A single phenylalanine stands out among the aliphatic and polar side chains of this site on a response regulator from Chondrinema litorale. The target sequence may represent just one domain of the protein.

Target sequence: MPYSGIKKIILLEDSLEDQIIIKGNLYSSGIFAGIACCDNKQDYIHCLKHTQPDIILLDYHVPSFDFDEALKMARNAHENVPVIYVTGIITKELASEVLVKGADALVTKDCLEELPTVVQSLWLNLLMKRAPQEASKKNLSKKLEYIKLELNSLIKNNQICIKAFDKSE

Starting binder, an 84-residue minibinder: DDDDDDDDDDNDEDRFFRRRRRRKKMRKFLIRFIAYYDNLLRILYEFKRQSSDDGKREVDEVINSVSAAKSRFLEDMRELFRRN

Co-folded model of the target and the binder:
């Protein structure tokens, strides 16, 4: 039985249209995670408490939220989970500020095709953090187990995506 | 092809551009998953470098599995491009 790789994503985005676009981008690229969408501060707090995410996606501009605040909440709730900002128009100054403040990556909405690559790269880093760190035979076996599960998920997702390309005609 | 979305307008010129957009998406998919397989292999080679002789053999079995999956993916994509 295939096992999923990235299982859960929290998405903080107040635009329903952008939620749909981001979800579609990830799914068409083979990332079939469950995506918990939050469009305000209270829902985001709830998602952080009740979801164990593999990735957190934050829009920079959500009403009633400073971007620092959302990032701090993510770090306090899920210290090692990657946080990616997915945002519209951005200055070079703001992009630098986001990364200096501790975001793991930033993807602009006009370059959204890059999001799956960024997500998968940071996911592999998270897998390494969850694996036992000490070198022993038992720890090696556990690390290899994580890789085998990810490989099975990858094979399944490849097949699903290839069939989807055939059907999109 | 500059369009981000598939457009369902059906004439001969539109079919050409839909095919071109689709093949562009297929190439992006191919490149991304090659990179993902190669990242798994990079991690496995690091595990191998840190491992005992018995551990190296265990890692090699998984390296072989990932490599075989990558090869199968490349073959499936080659066929997908051929028929599209």
């Amino acid at each position: 039985m295939p096992y999923s790789g990235i299982k859960k994503i929290i998405l903080l985005e107040d635009s329903l249209e952008d939620q749909i676009i981001i979800k579609g981008n990830l799914y068409s690229s083979g990332i079939f995670a469950g995506i918990a969408c939050c469009d305000n501060k209270q829902d985001y707090i709830h998602c952080l408490k009740h979801t164990q995410p593999d990735i957190i996606l934050l829009d920079y501009h959500v009403p009633s939220f400073d971007f620092d605040e959302a990032l701090k909440m993510a770090r306090n709730a899920h210290e090692n989970v990657p946080v990616i900002y997915v945002t519209g128009i951005i200055t070079k100054e703001l992009a630098s500020e986001v990364l200096v403040k501790g975001a793991d990556a930033l993807v602009t909405k006009d370059c959204l095709e890059e999001l799956p690559t960024v997500v998968q790269s940071l996911w592999l880093n998270l897998l390494m953090k969850r694996a036992p760190q000490e070198a022993s035979k038992k720890n090696l076996s556990k690390k290899l187990e994580y890789i085998k599960l990810e490989l099975n998920s990858l094979i399944k997702n490849n097949q699903i995506c290839i069939k989807a390309f055939d059907k999109s005609e | 092809d500059d369009d981000d979305d598939d457009d369902d307008d059906d004439n001969d010129e539109d079919r050409f551009f839909r095919r071109r957009r689709r093949r562009k998406k297929m190439r992006k998919f191919l490149i991304r998953f090659i990179a993902y397989y190669d990242n798994l292999l990079r991690i496995l080679y690091e595990f191998k470098r840190q491992s005992s002789d018995d551990g190296k053999r265990e890692v090699d079995e998984v390296i072989n599995s990932v490599s075989a999956a990558k090869s199968r993916f490349l073959e499936d994509m080659r066929e997908l491009f051929r028929r599209n």

That phenylalanine, F165, sits at one end of a largely helical surface, which the binder covers with two helices. The structures here are models, and every effect on binding is a prediction drawn from them. Each step makes substitutions in the parent sequence, the best binder so far. Substituted positions always belong to the binder, and the residues they contact belong to the target.

## Step 1: positions 32, 43 and 47

Helix 1 takes R to V at position 32, I to V at 43 and F to L at 47. R32 lies against P116 and T117, I43 against L124 and M128, and F47 against M128, L140, K143 and I147.

Predicted affinity is higher, and this becomes the parent sequence. V43 keeps both partners, V32 only grazes the target, and L47 retains K143. Binder F29 and F33 gain contacts, so smaller side chains may let the helix settle closer, though no single substitution can be credited.

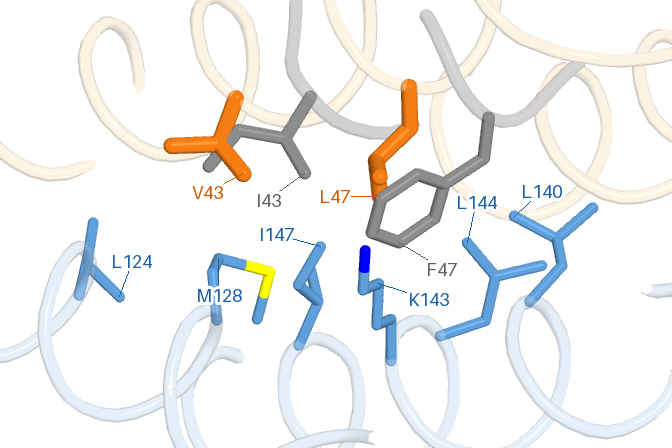
F to L at 47 and I to V at 43 near target L124, M128, K143 and I147, with old side chains gray, new ones orange and target residues blue. In every panel, a dashed line is a polar contact in that particular model; the text follows the consensus of the predictions, so the two can differ.

## Step 2: positions 36 and 58

The substitutions are Y to F at position 36 and E to D at 58. Y36 hydrogen-bonds to the S29 backbone and nestles among I31, P116, T117, Q120 and L154. E58, on helix 2, skims the surface around L144.

Predicted affinity is essentially unchanged, and the parent stays. F36 loses the S29 bond but keeps most of the packing, suggesting that the ring matters more than its hydroxyl. D58 remains peripheral.

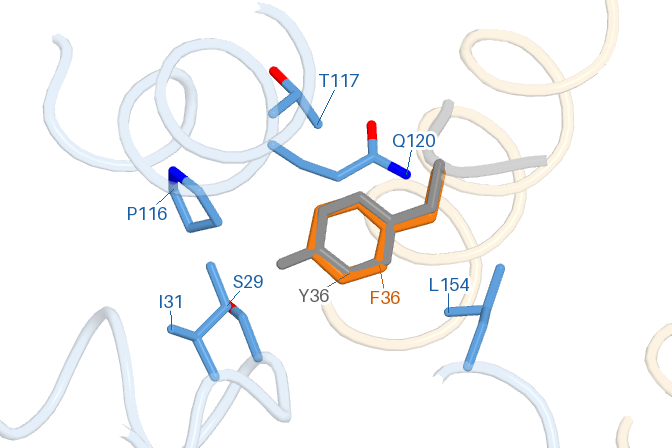
Y to F at 36, with target S29, I31, P116, T117, Q120 and L154.

## Step 3: position 26

The only substitution is M to F at position 26, where the methionine rests on F165.

This gives higher predicted affinity and is carried forward. F26 meets the same partner, and neighboring contacts shift, with binder R22 also reaching F165. A rigid aromatic ring plausibly complements the target's ring better than a flexible methionine does.

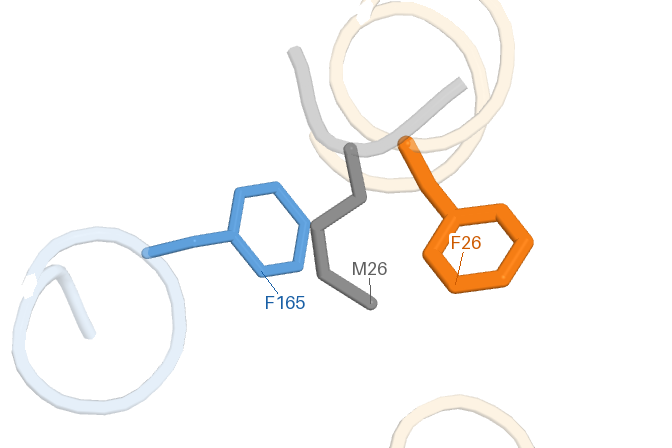
M to F at 26, beside target F165.

## Step 4: positions 33, 36 and 39

This step combines F to S at position 33, Y to M at 36 and N to H at 39. F33 contacts S29, L154, N158 and C161. Y36 occupies its pocket by Q120, and N39 hydrogen-bonds to Q120 and touches S121.

Predicted affinity is lower, so the parent is kept. S33 bonds to N158 and H39 to S121, while M36 loses the S29 bond. The new polar contacts probably fail to repay the loss of two aromatic rings.

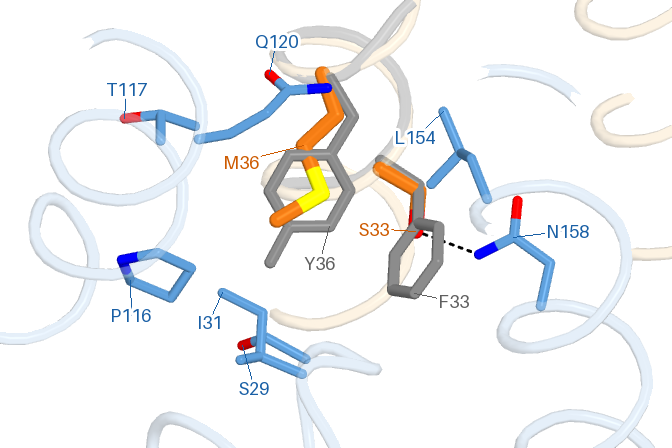
Y to M at 36 and F to S at 33, with target S29, P116, Q120, L154 and N158.

## Step 5: positions 32 and 58

Here the changes are V to R at position 32 and E to I at 58. V32 sits on T117, and E58 brushes L140, S141 and L144.

The variant is dropped, with much lower predicted affinity. R32 hydrogen-bonds to S29 and I58 rests on L144, while binder F33 loses S29. Crowding by arginine would agree with step 1, but the contacts do not explain so large a fall.

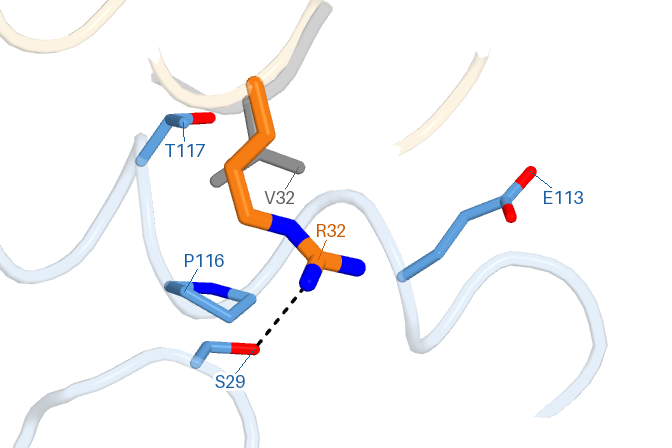
V to R at 32, with target S29, E113, P116 and T117.

## Step 6: positions 33, 36 and 69

The variant carries F to V at position 33, Y to L at 36 and A to M at 69. F33 and Y36 both lie between S29 and L154, and A69, on helix 2, touches I155.

Predicted affinity is far lower, and the parent stands. V33 hardly reaches N158, and L36 keeps only Q120 and L154. M69 adds L151, but the center of the interface is probably left underfilled.

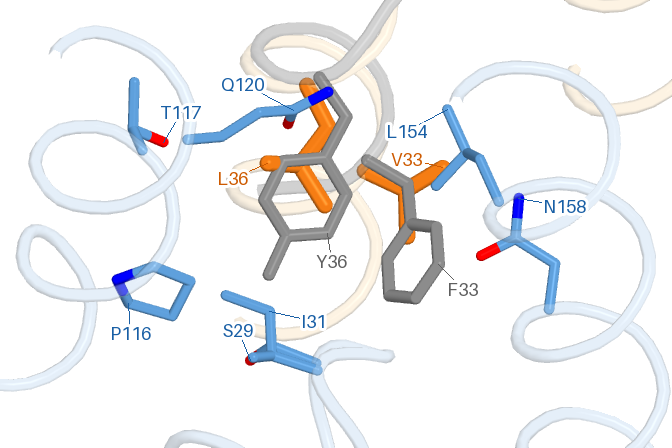
Y to L at 36 and F to V at 33, with target S29, P116, Q120, L154 and N158.

## Step 7: positions 29 and 36

The substitutions are F to Q at position 29 and Y to Q at 36. F29 covers C161 and I162, while Y36 spans the pocket from P116 to L154.

The pair has lower predicted affinity and is not kept. Both glutamines hydrogen-bond to target S29, but Q29 leaves C161 and I162, and Q36 leaves P116 and T117. Hydrogen bonds seem a poor exchange for this nonpolar packing.

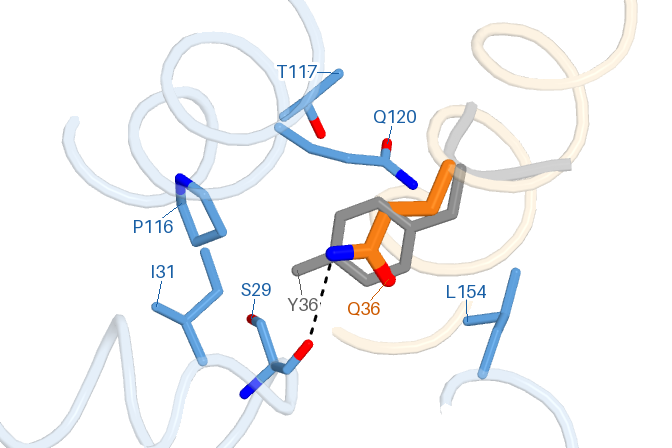
Y to Q at 36, with target S29, P116, T117, Q120 and L154.

## Step 8: positions 36, 51 and 76

This step makes Y to N at position 36, S to I at 51 and D to M at 76. Y36 has its usual partners, S51 in the loop grazes L140, and D76 on helix 2 hydrogen-bonds to Q159.

Predicted affinity is much lower, leaving the parent in place. I51 meets L140, and M76 trades its bond for contact with I162. N36 holds only Q120 and L154, and binder N39 loses its Q120 bond. The emptier pocket is a likely contributor.

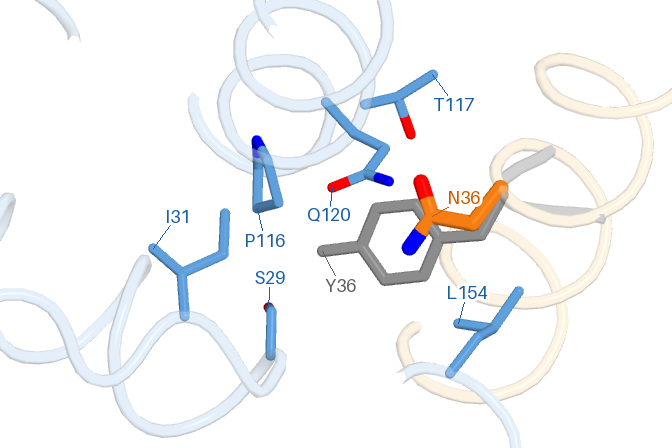
Y to N at 36, with target S29, P116, T117, Q120 and L154.

## Step 9: positions 33 and 40

F to N at position 33 is paired with L to M at 40. F33 bridges S29, L154, N158 and C161, and L40 lies on L124, E150 and L151.

The parent is retained, as predicted affinity is lower. M40 keeps the leucine's partners and adds L154, whereas N33 has only a hydrogen bond to N158. Lost packing at 33 looks the likelier cause.

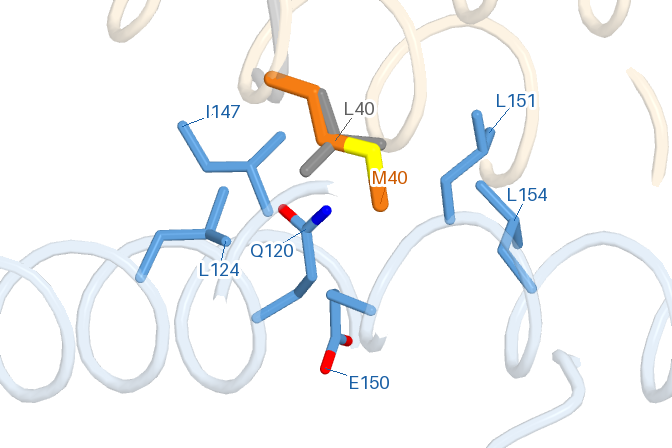
L to M at 40, with target L124, E150, L151 and L154.

## Step 10: positions 40, 51 and 58

L to M at position 40 now comes with S to N at 51 and E to A at 58. L40 contacts L124, E150 and L151, while S51 and E58 lie loosely near L140.

Predicted affinity is about the same, and nothing is carried forward. M40 exchanges L124 for L154, N51 meets L140, and A58 hardly touches the target. Methionine appears tolerated at 40, which supports the reading of step 9.

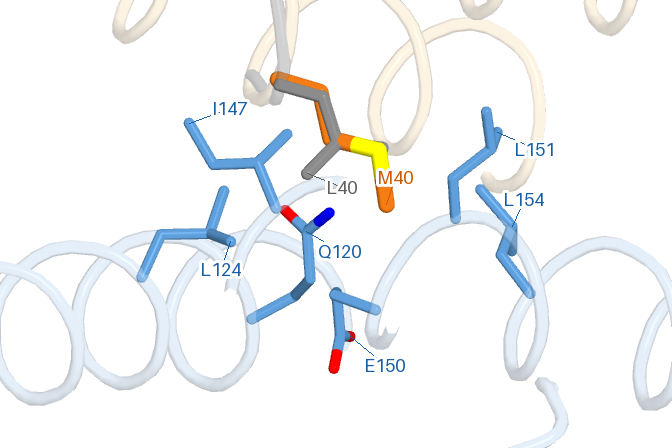
L to M at 40, with target Q120, L124, I147, E150, L151 and L154.

## Step 11: positions 32 and 40

The changes are V to Y at position 32, which rests on T117, and L to Y at 40, which contacts L124, E150 and L151.

Lower predicted affinity keeps the parent in place. Y32 bonds to the E113 backbone and Y40 to the E150 backbone, but binder F33 loses S29, and A35 and Y36 lose T117. The bulky rings may displace their neighbors.

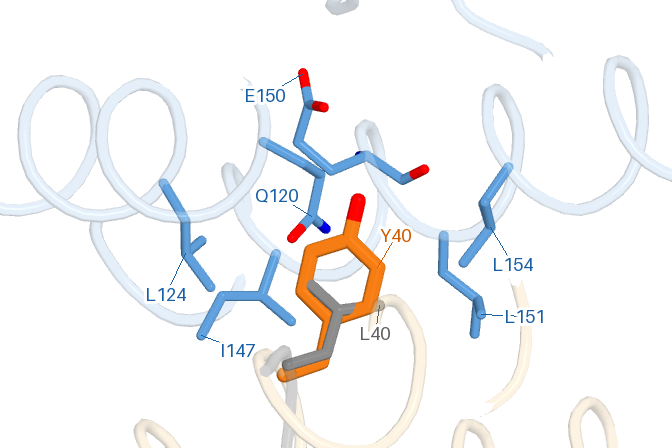
L to Y at 40, with target L124, E150, L151 and L154.

## Step 12: positions 37, 43 and 80

This variant has Y to Q at position 37, V to A at 43 and L to A at 80. Y37 lies along L151 and L154 and hydrogen-bonds to N158. V43 covers L124 and M128, and L80, on helix 2, touches F165 and D166.

Predicted affinity is sharply lower, and the variant is discarded. Q37 keeps only L154, A43 scarcely reaches L124, and A80 keeps only F165. Thinner packing across three patches probably adds up.

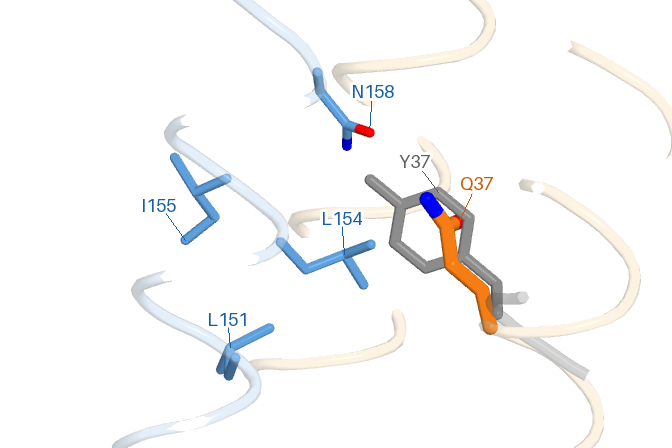
Y to Q at 37, with target L151, L154, I155 and N158.

## Step 13: positions 36, 37 and 62

The substitutions are Y to R at position 36, Y to F at 37 and V to A at 62. Both tyrosines touch L154, with Y36 also bonding to S29 and Y37 to N158. V62, on helix 2, contacts L144 and K148.

Predicted affinity comes out lower, so the parent remains. R36 bonds to S29 and Q120 but leaves P116 and T117. F37 loses the N158 bond, and A62 only grazes L144. Reduced packing at 36 and 62 could account for this.

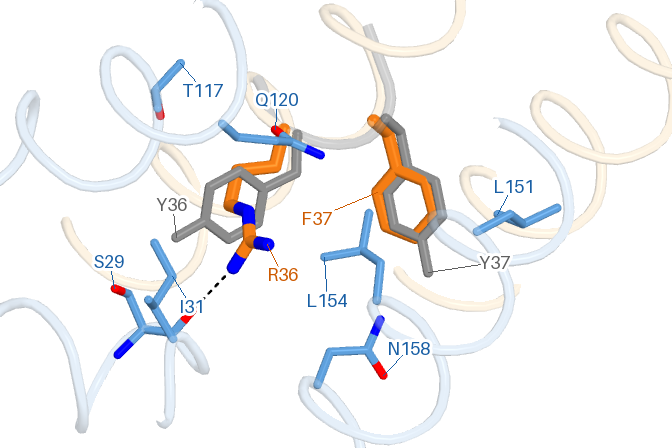
Y to R at 36 and Y to F at 37, with target S29, Q120, L151, L154 and N158.

## Step 14: positions 36 and 37

Y to R at position 36 is joined by Y to A at 37. The parent's rings share L154, with Y36 extending to P116 and Y37 to L151 and N158.

Predicted affinity is lower, and neither substitution is kept. R36 preserves the S29 bond but misses P116, and A37 is almost out of contact. Arginine seems to reproduce tyrosine's hydrogen bonding better than its shape.

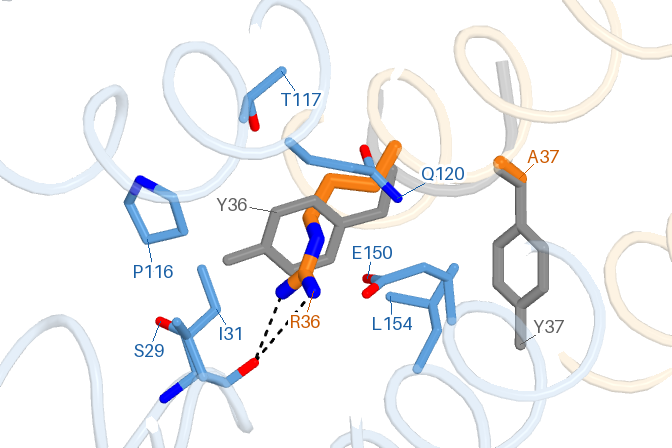
Y to R at 36 and Y to A at 37, with target S29, P116, Q120 and L154.

## Step 15: positions 22, 40 and 44

This step makes R to Q at position 22, L to M at 40 and L to W at 44. R22 touches F165 and bonds to the S168 backbone. L40 lies on L124, E150 and L151, and L44 on I147.

Predicted affinity is far lower, and the parent stays. The model cannot place this binder reliably, so new contacts are unknown. Since M40 appears tolerated in step 10, suspicion falls on tryptophan's bulk or the loss of R22.

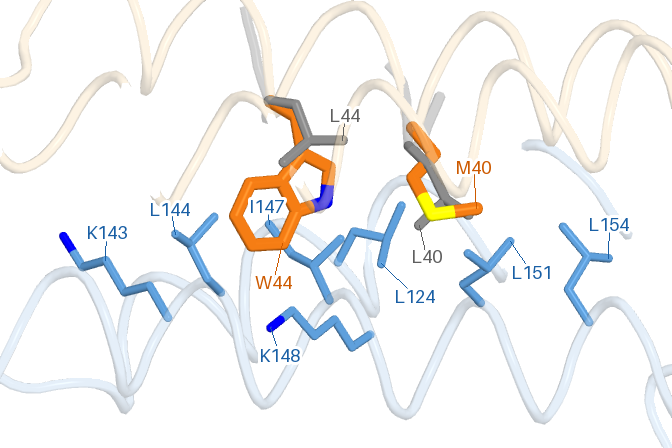
L to M at 40 and L to W at 44, overlaid on the parent's pose near target L124, I147 and L151.

## Step 16: positions 33, 40 and 44

The changes are F to N at position 33, L to Q at 40 and L to R at 44. The original side chains follow a mostly nonpolar strip through C161, L154, L151, L124 and I147.

With much lower predicted affinity, the variant is set aside. No dependable binding arrangement emerges. Burying polar and charged groups along this strip would plausibly cost too much in lost hydration.

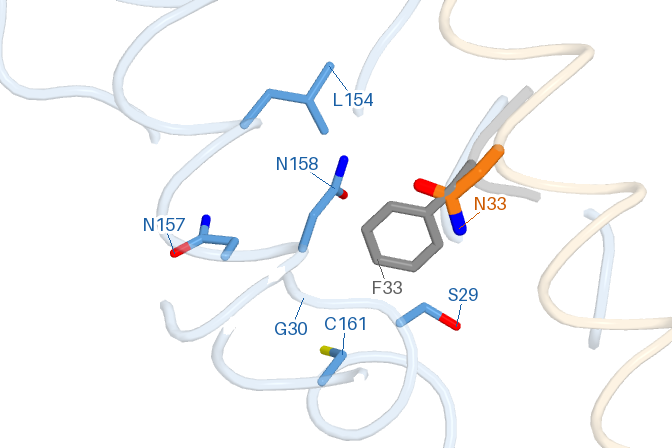
F to N at 33, overlaid on the parent's pose near target S29, L154, N158 and C161.

## Step 17: positions 43 and 66

V to L at position 43 accompanies V to R at 66. V43 contacts L124 and M128, and V66, on helix 2, contacts L151.

Predicted affinity is far lower, and the parent is unchanged. The modeled placement is too uncertain to give contacts. A long charged side chain against L151 is the more obvious liability, although the leucine may also fit poorly.

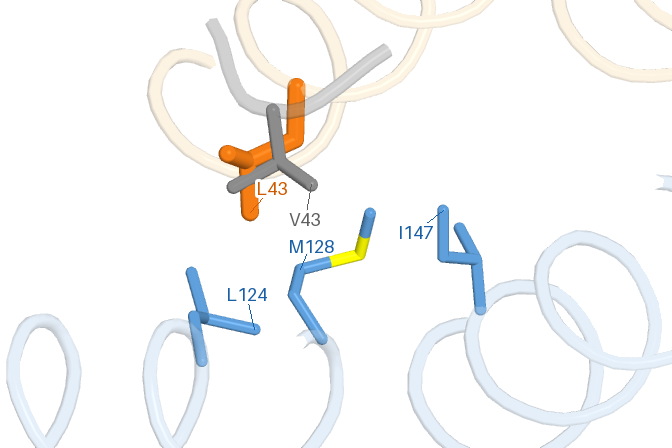
V to L at 43, with target L124, M128 and I147.

## Step 18: positions 33 and 51

The substitutions are F to L at position 33 and S to N at 51. F33 contacts S29, L154, N158 and C161, and S51 skims L140.

Predicted affinity is higher, and both are carried forward. L33 touches S29, N158 and I162, and N51 rests on L140. Binder R22 gains a salt bridge to D166 and F29 regains F165, though Y37 loses its N158 bond. N51 brings no evident gain in step 10, so leucine is the likelier contributor. It may fit more easily than phenylalanine while keeping packing that S, V and N cannot supply.

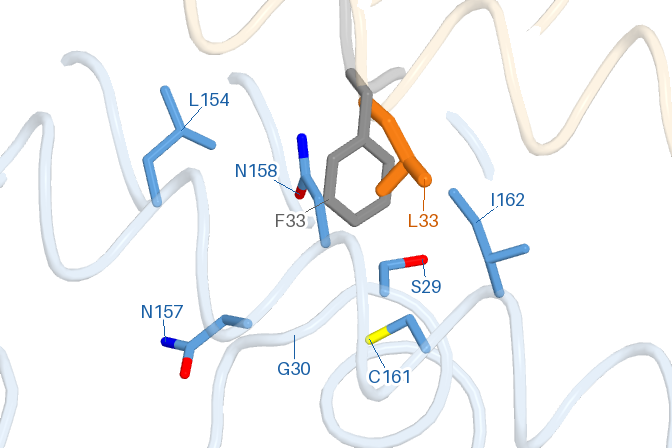
F to L at 33, with target S29, L154, N158, C161 and I162.

## The resulting design

The best design combines steps 1, 3 and 18, carrying F26, V32, L33, V43, L47 and N51. Its predicted affinity is much higher than the starting binder's, and its interface is modeled with confidence.

Final sequence: DDDDDDDDDDNDEDRFFRRRRRRKKFRKFLIVLIAYYDNLLRVLYELKRQNSDDGKREVDEVINSVSAAKSRFLEDMRELFRRN

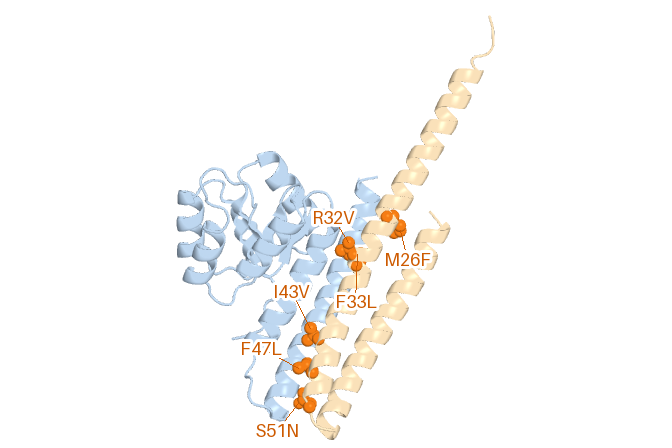
The whole final complex, with the target pale blue, the binder pale orange and side chains that differ from the start as orange spheres.

## What this target wants

The predictions favor a mostly nonpolar face on binder helix 1, sized to the surface beneath it. Aromatic rings suit position 26, against target F165, and position 29, against C161, I162 and F165. Position 36 favors Y or F in the pocket lined by S29, P116, Q120 and L154, and Y37 covers L151 and L154. Moderate aliphatic side chains suit the rest: V32, L33, L or M at 40, V43, L44 and L47.

On helix 2, V62 and V66 cover target L144 and L151. Polar binder residues line the margins, with R22 at D166, N39 at Q120 and R42 at S121 and N125.

The predictions disfavor replacing the ring at 36, placing small or polar residues at 33, adding bulk at 32 or 44, and putting charge against target I147 or L151. Most of these preferences are inferred from combined substitutions, and only F26 is tested alone. Across the series, new hydrogen bonds rarely appear to compensate for lost packing.